Stepwise edits to a nanobody against a Stenotrophomonas HTH iclR-type domain-containing protein

The target was an HTH iclR-type domain-containing protein from Stenotrophomonas, modelled with this sequence: MADAGIADGTATRILQLLQEGPGLAGELAAELQLPSNRVSSYLHQLAKTGRVQRAPFHGPDERPSVLWSLQVVVPHE

The starting nanobody, numbered sequentially from its first residue, was: QVQLQESGGGLVQAGGSLRLSCAASGNIYGIFLMGWYRQAPGKEREFVAGIFLRGSTNYADSVKGRFTISRDNAKNTVYLQMNSLKPEDTAVYYCAVYRVGETDPLELYDYWGQGTQVTVSS

Backbone model:
């Protein structure tokens, strides 16, 4: 199956940023100079295809948020 | 464990400036966010400023335009430049560092410094 969610350049740029370390959708969006909702949509699509994962995170303002990272591939054992 | 070394606090007159530093050492793998909080006597701890791995910053409304956070990734050090200080800025300032686990990025860790006193006299 083609990686339709990864084929456009924005998804690739998100993955490249996450290689540097995890991030929040808003701070990734600021780096890409894109709206946060657009980057969040890409992140959710990438999660559906197993490329990224998310964790709950209480950020600097103590409000709940989501920390995104590259999906860790763990050998089946 | 992450060890945090804070410095730069002290006594300053209103209108003056101070620069806080916080160096992280030890298990620094996966640090993605560093920041400053403060706690004045009789008040709850409050967020002051934060800076993400890629340089994006956030500030509390009460300090915008007066404080600037920056970081040196090579030294794993965060700085807080505090200008136009007011007596209301008097507090203990805490450095905080956030990282993910080495093998599981779903494991989140936060570390806190011992705090450094900032006192602004009128």
């Amino acid at each position: 199956m083609a990686d339709a969610g990864i084929a456009d350049g924005t998804a690739t740029r998100i993955l490249q940023l996450l290689q540097e370390g995890p991030g929040l959708a808003g701070e990734l969006a600021a780096e890409l100079q894109l709206p946060s909702n657009r980057v969040s949509s890409y992140l959710h699509q990438l999660a559906k295809t197993g490329r990224v994962q998310r964790a709950p995170f209480h950020g600097p303002d103590e409000r709940p948020s989501v920390l995104w990272s590259l999906q860790v591939v763990v050998p089946h054992e | 464990q992450v060890q945090l070394q804070e410095s730069g606090g002290g006594l300053v007159q209103a209108g003056g400036s101070l620069r806080l530093s916080c160096a992280a050492s030890g298990n620094i793998y996966g640090i993605f966010l560093m920041g400053w909080y403060r706690q004045a006597p009789g008040k709850e701890r409050e967020f002051v400023a934060g800076i993400f791995l890629r340089g994006s910053t956030n500030y509390a409304d009460s300090v915008k335009g007066r404080f600037t956070i920056s970081r040196d990734n090579a030294k794993n050090t965060v700085y807080l430049q505090m200008n136009s200080l007011k007596p209301e800025d008097t507090a203990v300032y805490y450095c905080a560092v956030y990282r993910v686990g080495e093998t599981d990025p779903l494991e989140l860790y936060d570390y806190w410094g011992q705090g450094t006193q900032v006192t602004v006299s009128s």

All structures and changes in binding described here were computational predictions, and none was checked by experiment.

The first mutant, F32Y/F52Y/N58P/P105I, was made from the starting design. Binder F32 in CDR1 had rested against target P22, F57 and L67. In CDR2, F52 had touched target L24 and E27, and N58 had no stable partner, while P105 in CDR3 had met target S69 and V72. Together the edits were predicted to strengthen binding. The pose shifted, and Y32 kept the old contacts while adding a hydrogen bond to target E27. Y52 moved to target F57, P58 grazed target P60, and I105 made no lasting contact. The new bond plausibly helped, although this mutant could not separate the edits. It became the template, the best design so far and the basis for further edits.

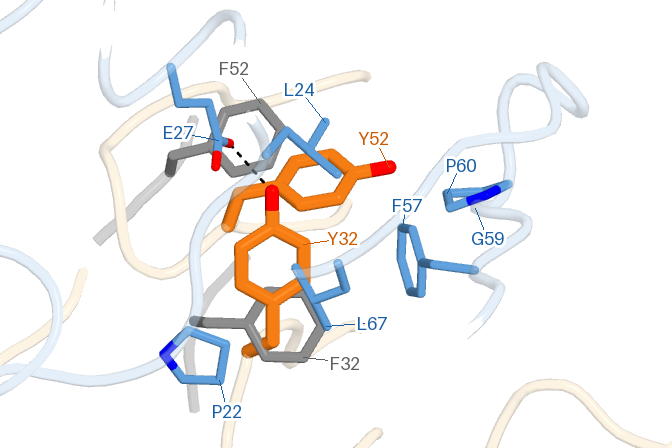
Binder edits F32Y and F52Y near target P22, L24, E27, F57 and L67, with old side chains in gray, new ones in orange and target residues in blue. In every panel, a dashed line is a polar contact in that particular model; the text follows the consensus of the predictions, so the two can differ.

Y98W/V100E altered CDR3, where Y98 had lain against target F57 and L67, and V100 against target P22 and L67. Predicted binding weakened greatly. W98 found no steady partner, and E100 traded the valine's contacts for a hydrogen bond to target S69. One polar bond probably could not make up for the lost cover over this hydrophobic patch. Neither edit was kept.

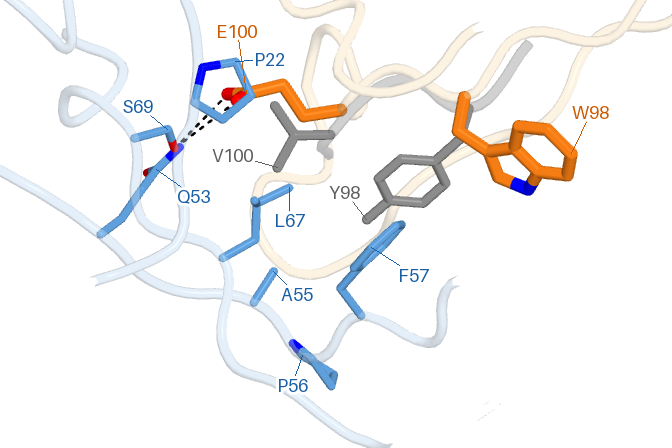
V100E and Y98W with target P22, F57, L67 and S69.

In G30F/Y32H, both edits fell in CDR1. G30 had only brushed target P22, whereas Y32 had bridged the P22/F57/L67 patch and E27 of the target. The pair was predicted to weaken binding severely and was discarded. No reliable pose emerged, leaving the cause uncertain, though the shorter histidine may have been unable to span the same residues.

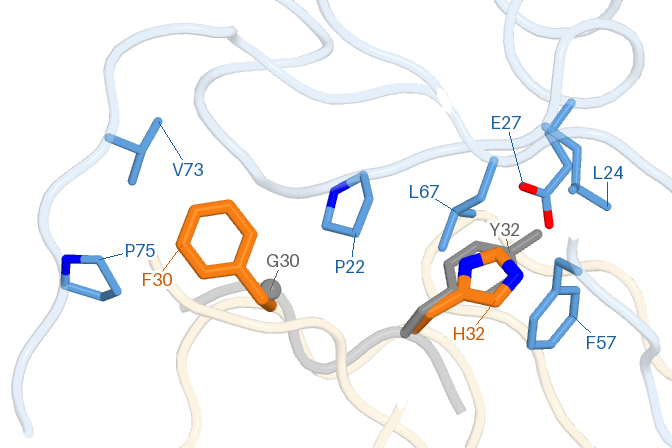
Y32H and G30F with target P22, E27, F57 and L67.

G30Y changed only that glycine at the edge of target P22. It was predicted to weaken binding, and the template stayed as it was. Y30 reached target S69 and V72, but binder Y98 lost touch with target L67. The peripheral contacts may have come at the expense of a more central one.

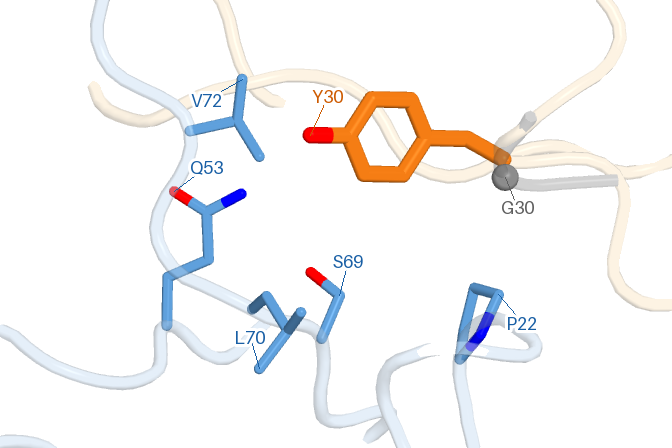
G30Y with target P22, S69 and V72.

R54S/L108A shortened two side chains. Binder R54 in CDR2 had hydrogen-bonded to the backbone of target L17, G21 and P22, lain along target E27 and formed salt bridges with target E20 and E31. L108 in CDR3 had contacted target F57 and G59. The prediction was for much weaker binding, and the mutant was dropped. It could not be placed on the target with confidence. Serine has neither the reach nor the charge of arginine, which offered a likely explanation, although L108A may have contributed.

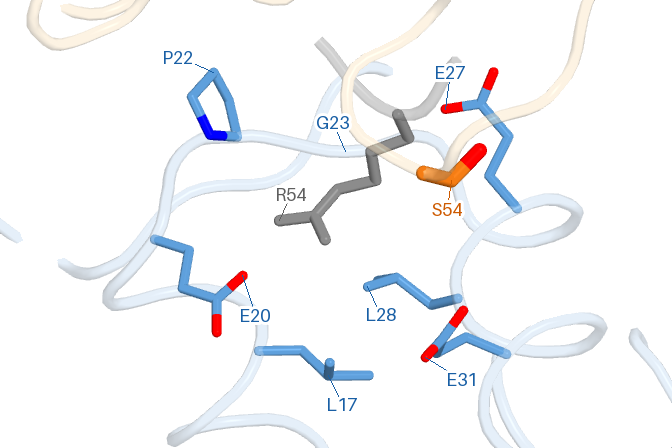
R54S with target L17, E20, P22, E27 and E31.

L108Q put an amide in place of the leucine beside target F57 and G59. This edit was predicted to strengthen binding and was carried into the template. Q108 hydrogen-bonded to the backbone of target P56. Elsewhere in CDR3, the backbones of T103 and I105 gained hydrogen bonds to target Q53, and T103 met target V72. Some contacts lapsed, including that of binder Y98 with target L67, but a polar anchor appeared to seat the loop better along the target's strand.

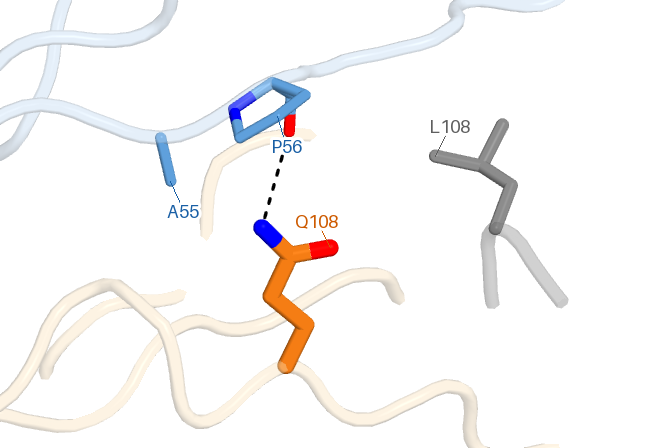
L108Q with target A55 and P56, the earlier binder being overlaid on the new pose.

Y98I replaced the CDR3 ring that now touched only target F57. Binding was predicted to weaken, so the edit was not retained. I98 still met F57, and binder Y29 gained contacts, but binder R54 drew away from target L17 and L28, and T103 lost its bond to target Q53. A branched side chain may have suited F57 less well than a flat ring of modest size.

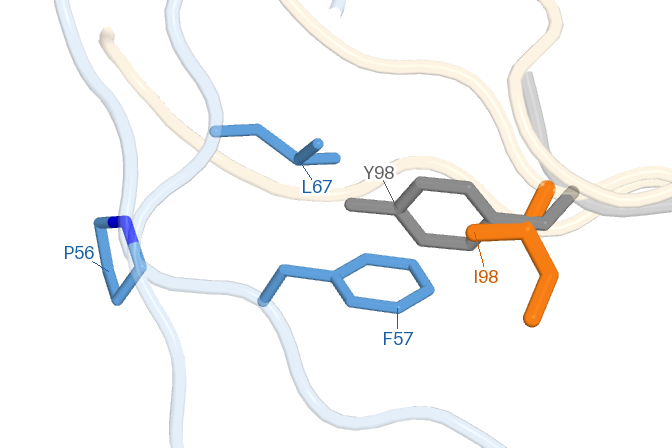
Y98I with target P56, F57 and L67.

Y52G/R54F/L106T/Q108R spanned CDR2 and CDR3. Y52 had touched target F57, R54 had held its backbone bonds and salt bridges, L106 had covered target A55, and Q108 had bonded to target P56. A large loss of binding was predicted, and the set was rejected. F54 lay among target L17, P22, G23, E27 and L28 but could make none of the arginine's polar interactions. G52 and T106 hardly reached the target, whereas R108 preserved the P56 bond. The lost arginine network and thinner packing probably both mattered.

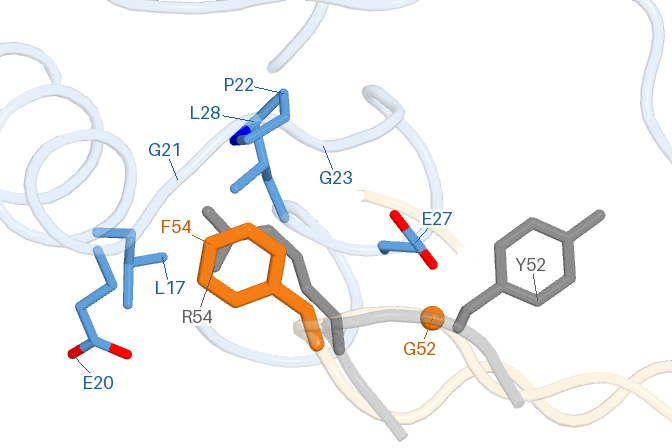
R54F and Y52G with target L17, E20, P22, E27 and L28.

L33G/E102L changed a CDR1 leucine resting on target P60 and a CDR3 glutamate that skimmed target Q53 and V72. It was predicted to weaken binding substantially and was set aside. G33 and L102 made only glancing contacts, with target P60 and V72 respectively. Binder Y37 and F47 in the framework gained contacts, but Y98 left target F57 and I105 lost its bond to target Q53. Removing the leucine may have loosened the interface, though E102L could have shared responsibility.

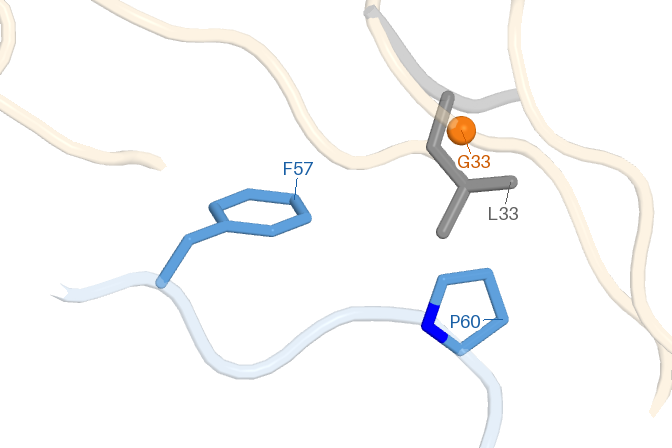
L33G with target F57 and P60.

Y32F/L53I removed the hydroxyl bonded to target E27 and reshaped the CDR2 leucine lying over target G21. Predicted binding fell sharply, and the template was unchanged. F32 kept the hydrophobic patch but lost E27, while I53 only skirted target E20, G21 and P22. Binder R54 also lost its bond to the backbone of target P22, perhaps because branching close to the main chain disturbed the neighboring position.

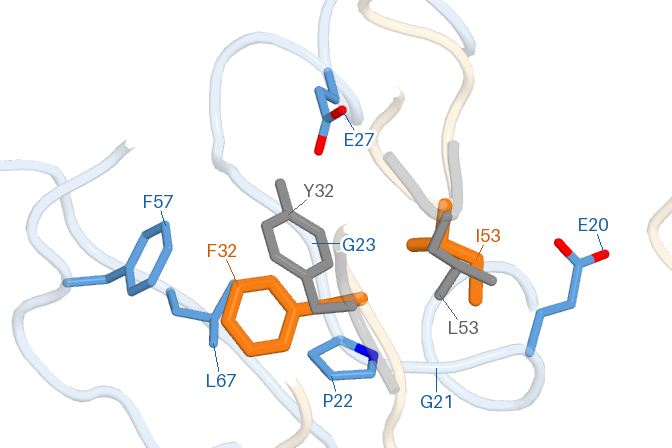
Y32F and L53I with target E20, G21, P22, E27 and F57.

L53M altered that leucine over target G21 by itself. The model predicted weaker binding, and the leucine was retained. M53 touched both G21 and P22 of the target, so the contacts did not explain the decline.

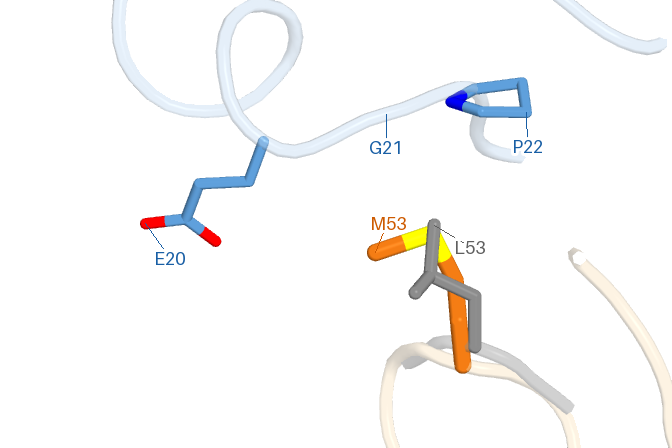
L53M with target E20, G21 and P22.

Y32L/Y52F/R54Y/V100M replaced both tyrosines adjoining target F57, the arginine bonded to the target backbone, and the valine against target P22. The combination was predicted to weaken binding greatly and was not pursued. No dependable complex was obtained. Losing the Y32 hydroxyl and the R54 charge together was a plausible cause, but no edit could be singled out.

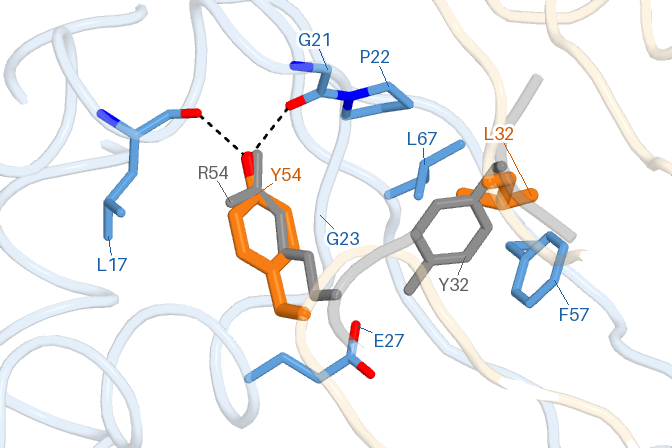
R54Y and Y32L with target L17, P22, E27, F57 and L67.

Y32V/R54S/D104H/L106N put small residues at positions 32 and 54, both previously in contact with target E27. It also changed D104, which had grazed target Q53, and L106, which had covered target A55. Much weaker binding was predicted, and the template stood. The pose was unresolved, but valine and serine were presumably too short to reproduce the interactions of tyrosine and arginine.

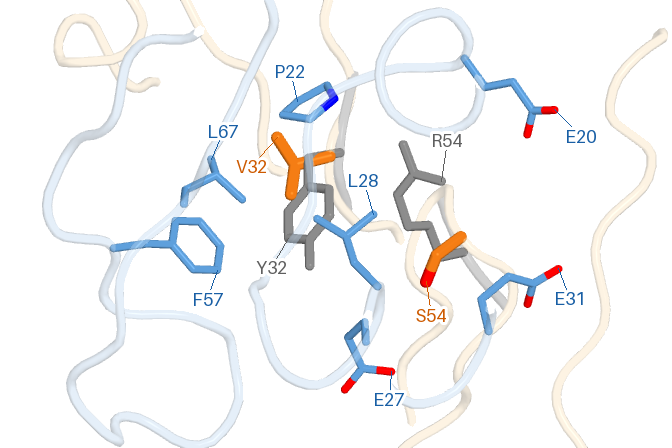
R54S and Y32V with target E20, P22, E27, E31 and F57.

R54L/L106T exchanged the arginine paired with target E20 and E31, along with the leucine on target A55. These edits were predicted to weaken binding and were not adopted. L54 kept contact with target E27 and L28 without the polar bonds, T106 scarcely reached A55, and binder Y32 lost its bond to E27. Leucine seemed to mimic only the arginine's aliphatic stem. The decline was milder than in the earlier mutants lacking R54, but their accompanying edits differed.

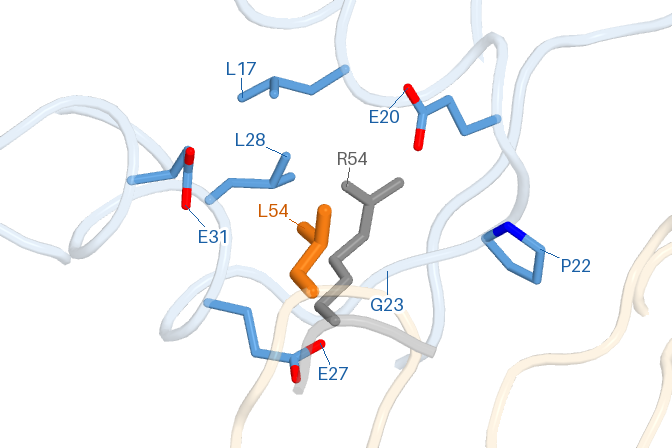
R54L with target L17, E20, E27, L28 and E31.

Y32F alone deleted the hydroxyl that had bonded to target E27. It was predicted to weaken binding, so the tyrosine stayed. F32 still covered target P22, F57 and L67, and binder Y52 gained contact with target L24 and E27, apparently without compensating for the missing bond. This isolated a benefit of the hydroxyl and suggested that L53I had deepened the loss seen with Y32F/L53I.

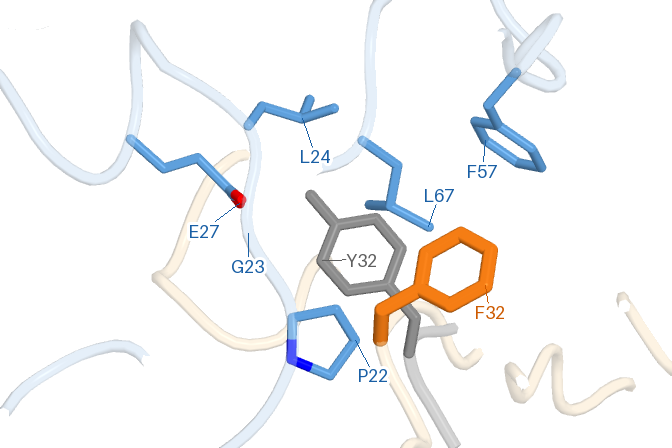
Y32F with target P22, L24, E27, F57 and L67.

G30Y/Y98H combined edits at the CDR1 glycine, which had no steady contact in this template, and the CDR3 tyrosine against target F57. The pair was predicted to strengthen binding and became the template. H98 maintained the F57 contact, Y30 had no stable partner, and binder R54 gave up its salt bridge with target E20. These contacts did not account for the gain. A compact ring may have fitted better at position 98, but Y98H was never tested alone, and the unfavorable prediction for G30Y alone came from an earlier template.

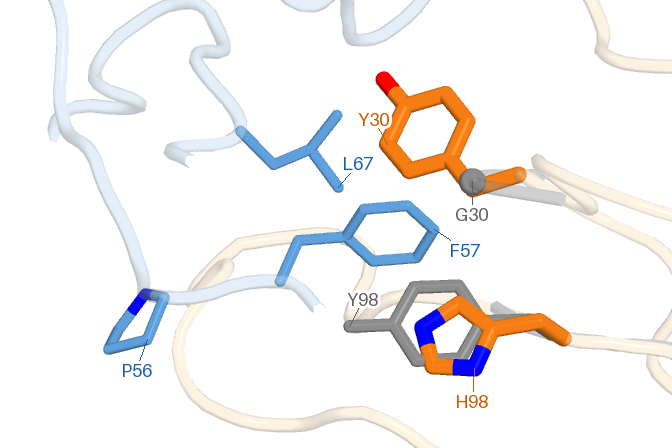
Y98H and G30Y with target P56, F57 and L67.

Y32W enlarged the ring that linked the target's hydrophobic patch to E27. A steep drop in binding was predicted, and the edit was discarded. W32 touched target P22, F57 and L67 but not E27, and binder H98 lost target F57. Although binder R54 regained its salt bridge with target E20, the indole probably both forfeited the hydroxyl's bond and crowded the patch.

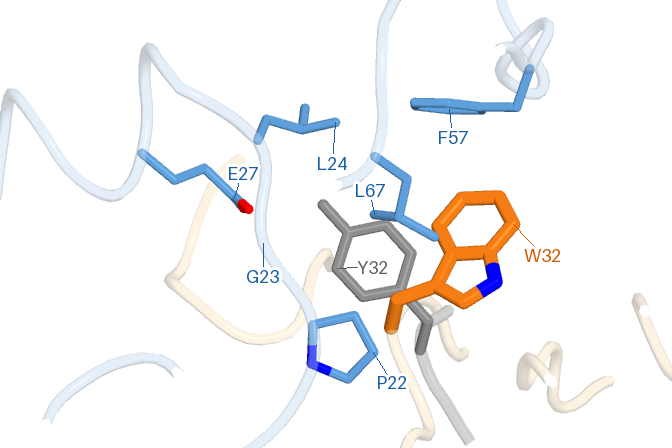
Y32W with target P22, E27, F57 and L67.

Y52E/R54G changed the CDR2 tyrosine against target F57 and the arginine bonded to the target's backbone and E31. This mutant was predicted to weaken binding drastically and was not kept. It yielded no trustworthy pose. Removing a positive charge and adding a negative one near the target's glutamates was likely unfavorable.

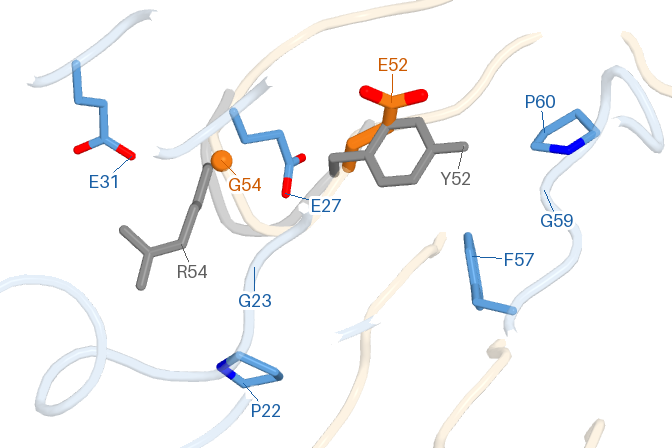
R54G and Y52E near target P22, E27, E31 and F57, with the mutant overlaid on the template's pose.

The best design overall carried G30Y/F32Y/F52Y/N58P/Y98H/P105I/L108Q. It had a confidently modelled interface and was predicted to bind much more strongly than the starting nanobody. Its sequence was: QVQLQESGGGLVQAGGSLRLSCAASGNIYYIYLMGWYRQAPGKEREFVAGIYLRGSTPYADSVKGRFTISRDNAKNTVYLQMNSLKPEDTAVYYCAVHRVGETDILEQYDYWGQGTQVTVSS

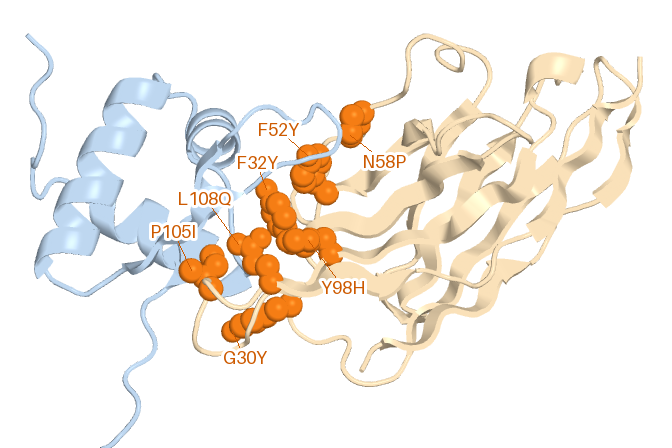
The whole final complex, with the target in pale blue, the binder in pale orange and side chains differing from the start as orange spheres.

The predictions favored a tyrosine at binder position 32, with its ring on target P22, F57 and L67 and its hydroxyl bonded to target E27. They also favored arginine at 54, donating hydrogen bonds to the backbone of target L17, G21 and P22 and pairing with target E31. Every mutant lacking this arginine fared worse, although each carried other edits. Around these anchors, the preferred design had binder Y52 and a compact ring, H98, against target F57, L53 over target G21, and L33 and F47 on target P60. In CDR3, the predictions favored glutamine at 108 as a donor to the backbone of target P56. The loop also made backbone bonds from T103 and I105 to target Q53, with hydrophobic I105 lying across target Q53 to A55 and L67 to S69, and L106 covering target A55.

The predictions argued against removing the hydroxyl or enlarging the ring at binder position 32, and against methionine or isoleucine at 53 and isoleucine at 98. Less directly, they disfavored an uncharged residue at 54, acidic residues at 52 or 100, and smaller side chains at 33 or 106. Added contacts at the rim generally did not make up for lost hydrogen bonds or lost cover over target F57 and L67.